# Designing a nanobody against ribosomal protein uS19

The target is uS19, a protein of the small ribosomal subunit.

Target sequence: MARKEFKYRGLTLEALQKLSVEEFISLAGSRTRRSLIRGMKGRRATFLKRSRKDPKTVLRTHCRDMIVLPEFIGRTFAIYNGKEFVSVKILPDMIGMYFGELSPTRKRVMHTAPGKGATRASKFISLK

Starting nanobody: EVQLVESGGGLVKPGGSLRLSCAASGFTFSVTPMAWFRQAPGKEREFVSAINNGVKTHYADSVKGRFTISRDNAKNSLYLQMNSLRAEDTAVYYCAALLIFLGGRVSEDNVEYWGQGTLVTVSS

Predicted starting complex, target first:
């Protein structure tokens, strides 16, 4: 059970799920904004289309540079890690992360792996 | 199997009103921005209005104040309320699903799916 209310840049989960991609881009930091602009022309656009066409399917994707959008929360995606597809359920604290961060390459993460400065929701280990 | 089906077109006198509907299926409507375009005889298809997955909207200058775009995510439906209709509003009106909506005029290049169109004729 979550012990504290999820917030992203001051917004609740309900508010975030109502944002368009553009509104999210405006809210996100410069790194995320640059990546979203670049990605919406290619493989990221293709994945976004697929995700909306097949809302219940666990989609396989190589698009490790896709950004976790609020519309993805609660979905499961199979994200390629260089060797295999790893199934990942999207949680609210993953918003703004890259898919590649959620499906690390086959090197193991140490148990005490450092968290980033935790101004954003992040996890120390990948979820299955 | 994506379908966008427009309805509500017809013949109406100048100054009249008409409400268009678009029923959507085959994709997640509630997170998808939507738009209306129209094509008058002998002209290129032009942008009319767009709405994000909520309440943010944009209108072409020619229809501002007369047309209102809205959506009902529970019914997977997009609407266009057209008031104070003029002869120049005569066109086939198309429902369109967008990948993203940047808050302004929408290019046809950003349209992922098109409806079949519904004819609106404004004539005496």
């Amino acid at each position: 059970m979550a012990r504290k209310e999820f917030k992203y840049r001051g917004l609740t989960l309900e508010a975030l799920q109502k944002l368009s991609v553009e509104e999210f881009i405006s809210l996100a930091g410069s790194r995320t904004r640059r990546s979203l602009i670049r990605g919406m022309k290619g493989r990221r656009a293709t994945f976004l289309k697929r995700s909306r066409k097949d809302p219940k399917t666990v989609l396989r994707t190589h698009c490790r540079d896709m950004i976790v959008l609020p519309e993805f929360i609660g979905r499961t995606f199979a994200i390629y890690n260089g060797k295999e597809f790893v199934s990942v359920k999207i949680l609210p604290d993953m918003i703004g992360m890259y898919f590649g961060e959620l499906s690390p390459t086959r090197k193991r993460v140490m148990h005490t792996a450092p968290g980033k400065g935790a101004t954003r929701a992040s996890k120390f280990i990948s979820l299955k | 199997e994506v379908q966008l089906v427009e309805s509500g077109g017809g013949l109406v006198k100048p100054g009249g009103s008409l409400r268009l509907s678009c029923a959507a299926s085959g994709f997640t409507f509630s997170v998808t921005p939507m738009a209306w375009f129209r094509q008058a005889p002998g002209k290129e298809r032009e942008f009319v209005s767009a709405i994000n997955n909520g309440v943010k909207t944009h209108y072409a200058d020619s229809v501002k104040g007369r047309f209102t775009i809205s959506r009902d995510n529970a019914k997977n439906s997009l609407y266009l309320q057209m008031n104070s209709l003029r002869a120049e509003d005569t066109a086939v009106y198309y429902c369109a699903a967008l990948l993203i909506f940047l808050g302004g005029r929408v290019s046809e290049d950003n349209v992922e799916y098109w409806g079949q169109g519904t004819l609106v004729t404004v004539s005496s």

The site is largely helical. The nanobody's first binding loop, CDR1, meets target R52 and E71, CDR2 rests on target S20, and CDR3 reaches target V21, A45, L48, K49 and R52. Numbering is sequential along each chain, without an antibody scheme.

All structures and outcomes here come from prediction rather than measurement. Each round changes the incumbent, the best design so far.

## Round 1: L to V at position 99, I to Y at 100, L to K at 102

What comes of replacing these hydrophobic CDR3 residues?

Predicted binding is much weaker. In the incumbent, L99 packs against target A45 and L48, I100 meets target V21, and L102 grazes target E22. The variant has no reliable pose, so disrupted hydrophobic packing is only an inference.

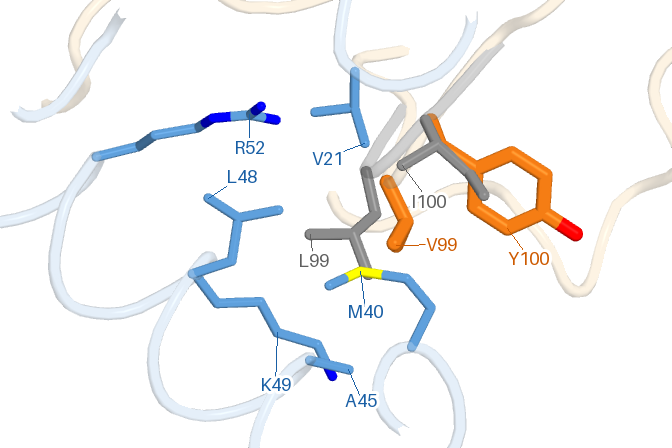
L to V at 99 and I to Y at 100 are overlaid on the earlier pose, with old side chains gray, new ones orange, and target residues including V21 and L48 blue. Each close-up shows one of several predicted models, with close polar atoms joined by dashes; some don't hold up in repeat predictions, and the text doesn't count them.

## Round 2: N to E at position 53, K to S at 56, L to V at 102

How does a more negative CDR2 fare alongside a smaller CDR3 residue?

It gives weaker predicted binding. Binder N53 hydrogen-bonds to the backbone of target S20, while binder K56 and L102 make little contact. Losing that bond may matter, but the variant cannot be placed with confidence.

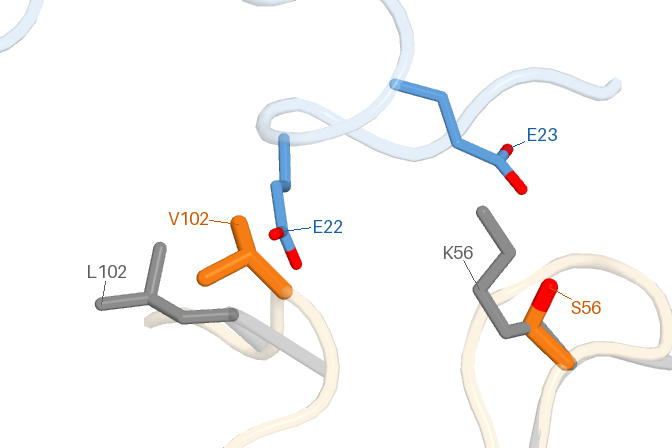
L to V at 102 and K to S at 56 are overlaid on the earlier pose near target E22 and E23.

## Round 3: G to N at position 54, I to L at 100

What happens when CDR2 gains an amide and a CDR3 side chain shifts its branch point?

Predicted binding is stronger, and both changes carry forward. Binder L100 keeps target V21 and adds M40, suggesting that leucine's shape better suits this hydrophobic patch. Binder N54 only brushes target K18, though it may contribute too.

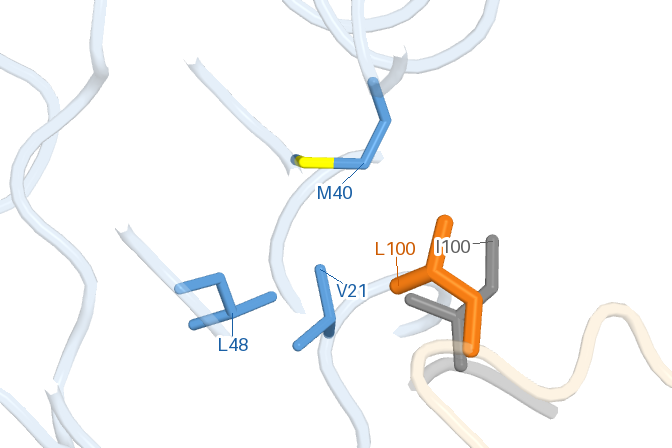
I to L at 100 appears with target V21, M40 and L48.

## Round 4: V to I at position 31, L to V at 102, G to A at 103

Do differences of one carbon matter in CDR1 and CDR3?

Together they make predicted binding far weaker. In the incumbent, V31 lies against target R52 and E71, while L102 grazes target E22 and the G103 backbone hydrogen-bonds to it. Added bulk or lost glycine flexibility could interfere, but no dependable pose emerges to check.

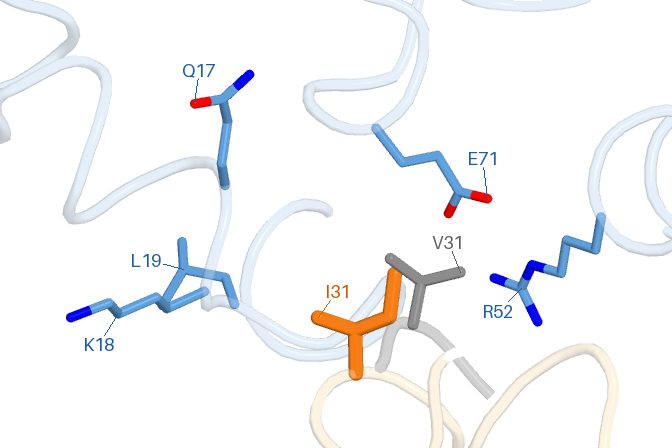
V to I at 31 is shown with target residues including R52 and E71.

## Round 5: T to N at position 28, L to F at 99

What does an amide in CDR1 do together with a ring in CDR3?

The pair leaves predicted binding much weaker. Binder T28 hydrogen-bonds to the backbone of target R52, and binder L99 nestles against target A45, L48 and K49. A rigid ring may fit that helix poorly, although the variant's placement is uncertain.

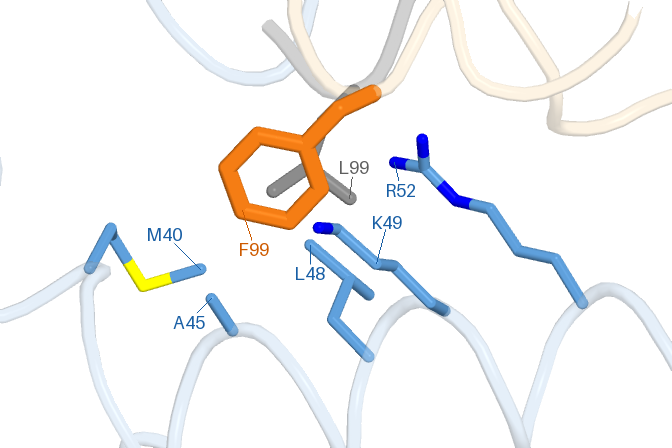
L to F at 99 appears with target residues including A45, L48 and K49.

## Round 6: T to N at position 28, V to G at 55, E to M at 112

How does the same amide fare with a trimmed CDR2 and one less CDR3 charge?

This time predicted binding is stronger, making a new incumbent. Binder M112 trades a salt bridge with target K49 for a backbone hydrogen bond to it and packing against K49 and R52. Methionine can lie along the carbon stems of such basic residues.

Binder N28 keeps the backbone-to-backbone bond with target R52 but loses threonine's additional bond, and binder position 55 stays out of contact. Hydrogen bonds also appear from binder N54 to target E23 and from the binder L98 backbone to target R52. Since N28 is tolerated here, F99 is the likelier culprit in round 5.

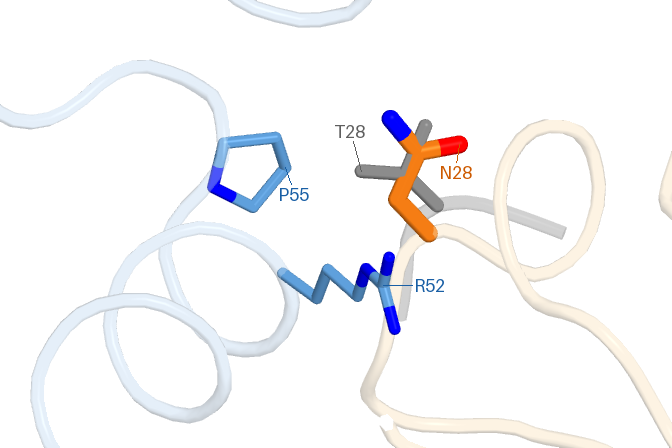
T to N at 28 is shown beside target R52 and P55.

## Round 7: G to P at position 103, N to D at 110, Y to E at 113

What follows from a stiffer, more acidic CDR3?

Predicted binding grows stronger, and all three changes stay. Binder P103 packs against target E22, which glycine only grazed, and binder N52 and H58 gain hydrogen bonds to it. Binder D110 and E113 have no steady contacts. Target K49 loses its packing with binder Y113 and its bond to the M112 backbone, but gains packing from binder L99. Proline may steady the loop, and the acids may complement this basic target.

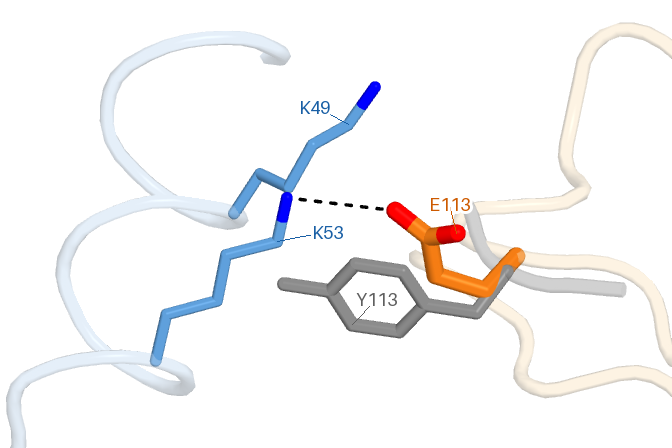
Y to E at 113 appears with target K49 and K53.

## Round 8: P to D at position 33, R to N at 105, D to E at 109

What if CDR1 gains an acid while CDR3 drops a base and lengthens an acid?

The result is weaker predicted binding. Binder N105 loses arginine's packing and hydrogen bond with target I37. Binder E109 loses the salt bridge to target K41 despite keeping its charge, suggesting that geometry matters. Binder position 33 merely shifts a glancing contact from target R52 to S20.

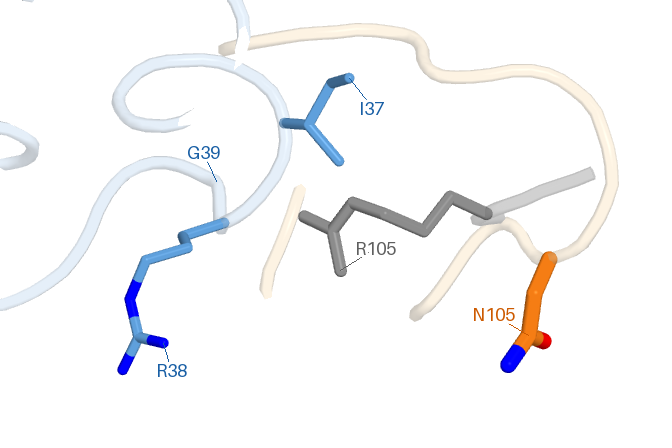
R to N at 105 is shown with target I37, R38 and G39.

## Round 9: N to E at position 53, N to F at 54

How do an acid and a ring compare with CDR2's neighbouring amides?

Predicted binding comes out weaker. Binder E53 still rests on target S20. Binder F54 spreads over target K18, L19 and S20 but gives up the hydrogen bond to target E23, and binder L102 leaves target E22. The added packing apparently fails to compensate.

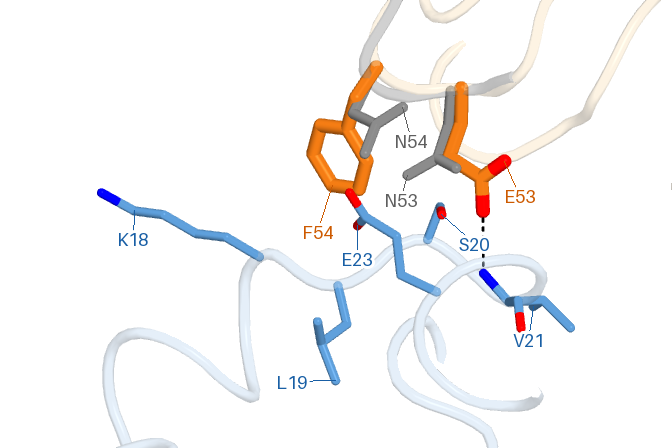
N to E at 53 and N to F at 54 appear with target residues including K18, S20 and E23.

## Round 10: N to L at position 52, H to N at 58, L to M at 100

What is the effect of recasting polar CDR2 residues and lengthening a CDR3 side chain?

Binding is predicted to be weaker. Binder positions 52 and 58 both lose their hydrogen bonds to target E22, plausibly costing more than binder K56 recovers through a salt bridge to target E23. Binder M100 holds target V21 and M40 but loses G39.

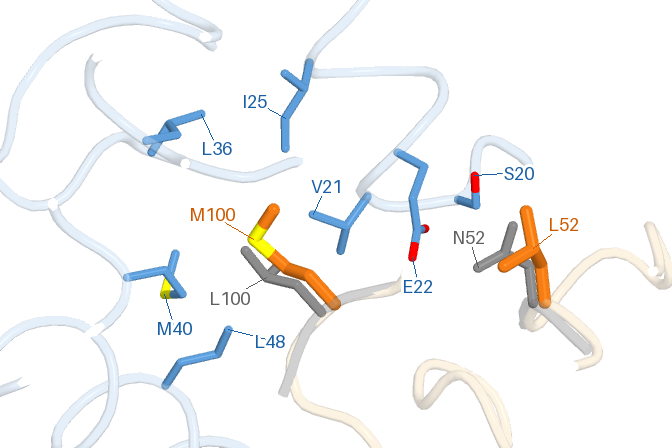
L to M at 100 and N to L at 52 are shown with target residues including V21, E22 and M40.

## Round 11: L to F at position 99, E to Q at 113

How does this CDR3 take a ring and a neutralized acid?

Predicted binding becomes far weaker. Binder E113 has no steady partner, whereas binder L99 sits against target A45, L48 and K49. No trustworthy pose results, but the parallel with round 5 points toward phenylalanine.

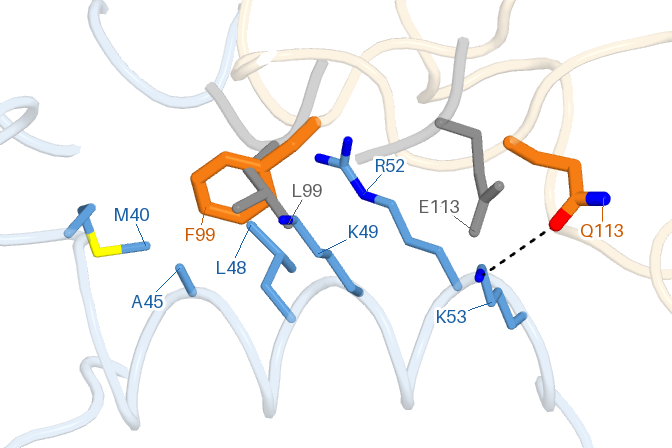
L to F at 99 and E to Q at 113 appear with target residues including L48, K49 and K53.

## Round 12: F to W at position 27, L to W at 99 and 100

What does tryptophan bring to CDR1 and CDR3?

It brings much weaker predicted binding. In the incumbent, F27 skims target R52 and K53, while L99 and L100 cover the patch around target L48, V21 and M40. The large rings may not fit there, though the variant has no reliable pose to confirm it.

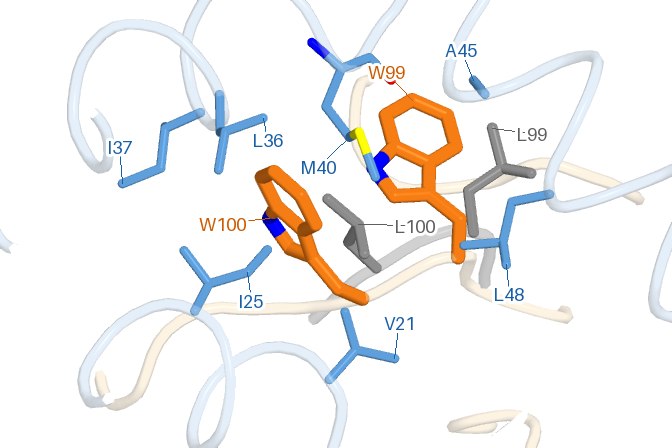
L to W at 99 and 100 is shown with target residues including V21, M40 and L48.

## Round 13: N to L at position 53, N to R at 54

What if CDR2's amides become a hydrophobe and a base?

Predicted binding is far weaker. Binder L53 extends its packing from target S20 to K18 and L19, and binder R54 replaces a hydrogen bond to target E23 with a salt bridge. However, binder N52 and K56 lose contacts with target E22, and binder N28 stops packing against target R52. Local gains seem to unsettle the wider interface.

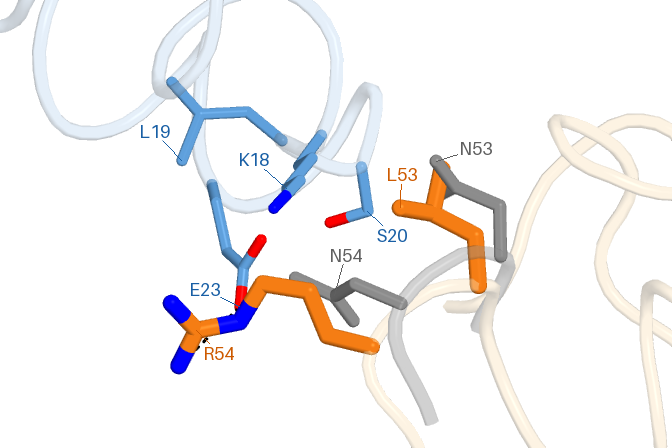
N to L at 53 and N to R at 54 appear with target K18, L19, S20 and E23.

## Round 14: N to D at position 28, V to Q at 31

How does a more polar CDR1 perform?

Its predicted binding is much weaker. Binder D28 keeps the backbone bond to target R52 but loses its packing and gains no salt bridge. Binder Q31 hardly reaches target R52 and E71, where valine packed, so a compact hydrophobic side chain seems better suited.

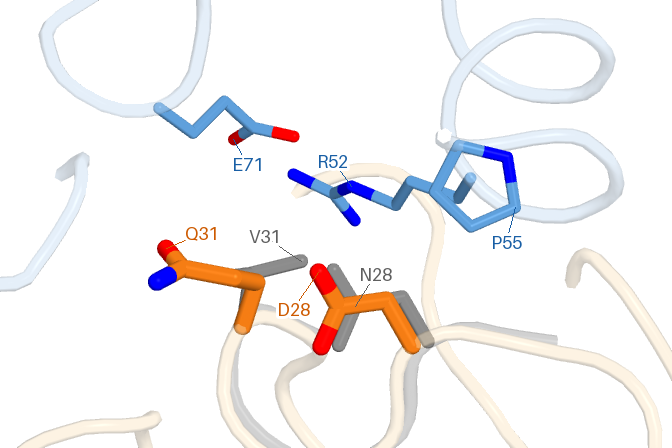
N to D at 28 and V to Q at 31 are shown with target R52, P55 and E71.

## Round 15: G to A at position 26, N to F at 52, K to Y at 56

What do a methyl in CDR1 and rings in CDR2 do?

They make predicted binding much weaker. Binder A26, like glycine, only grazes target K53. Binder F52 stays on target S20 and binder Y56 packs against target E23. Target E22, however, loses the salt bridge from binder position 56 and the hydrogen bonds from 52 and 58, which is probably the main cost.

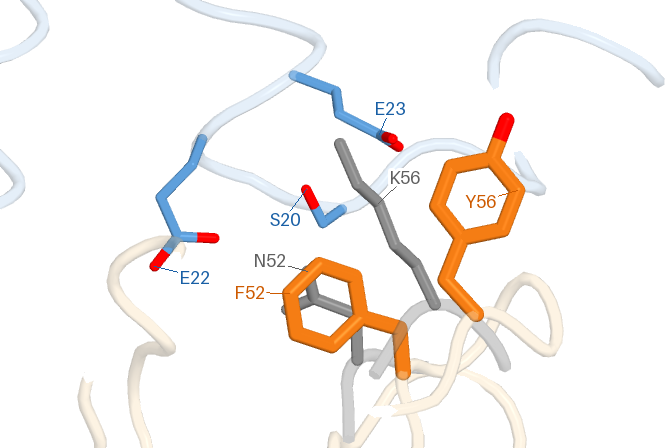
N to F at 52 and K to Y at 56 appear with target S20, E22 and E23.

## The final design and what the target wants

The best design comes from round 7, with far stronger predicted binding than the start and a confidently modelled interface. It carries N28, N54, G55, L100, P103, D110, M112 and E113.

Final sequence: EVQLVESGGGLVKPGGSLRLSCAASGFNFSVTPMAWFRQAPGKEREFVSAINNNGKTHYADSVKGRFTISRDNAKNSLYLQMNSLRAEDTAVYYCAALLLFLPGRVSEDDVMEWGQGTLVTVSS

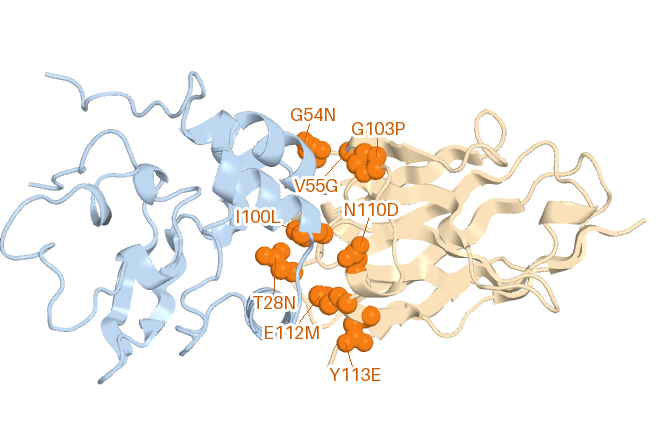
The final complex shows the target in pale blue, the binder in pale orange, and side chains that differ from the start as orange spheres.

Every round combines changes, so individual preferences are inferences. The predictions favor leucines at binder positions 99 and 100, against target A45, L48, V21 and M40. Around target R52 and K49, they favor packing from the binder's compact V31 and flexible M112, with a backbone bond from position 28.

Target E22 appears to want polar partners, binder N52, H58 and positively charged K56, with L102 and P103 packed alongside. Small amides at binder positions 53 and 54 suit target S20 and E23, while binder R105 and D109 hold target I37 and K41.

The predictions argue against aromatic rings at binder positions 99 and 100, and against bulky CDR2 replacements that gain local packing at the expense of the hydrogen bonds to target E22 and E23.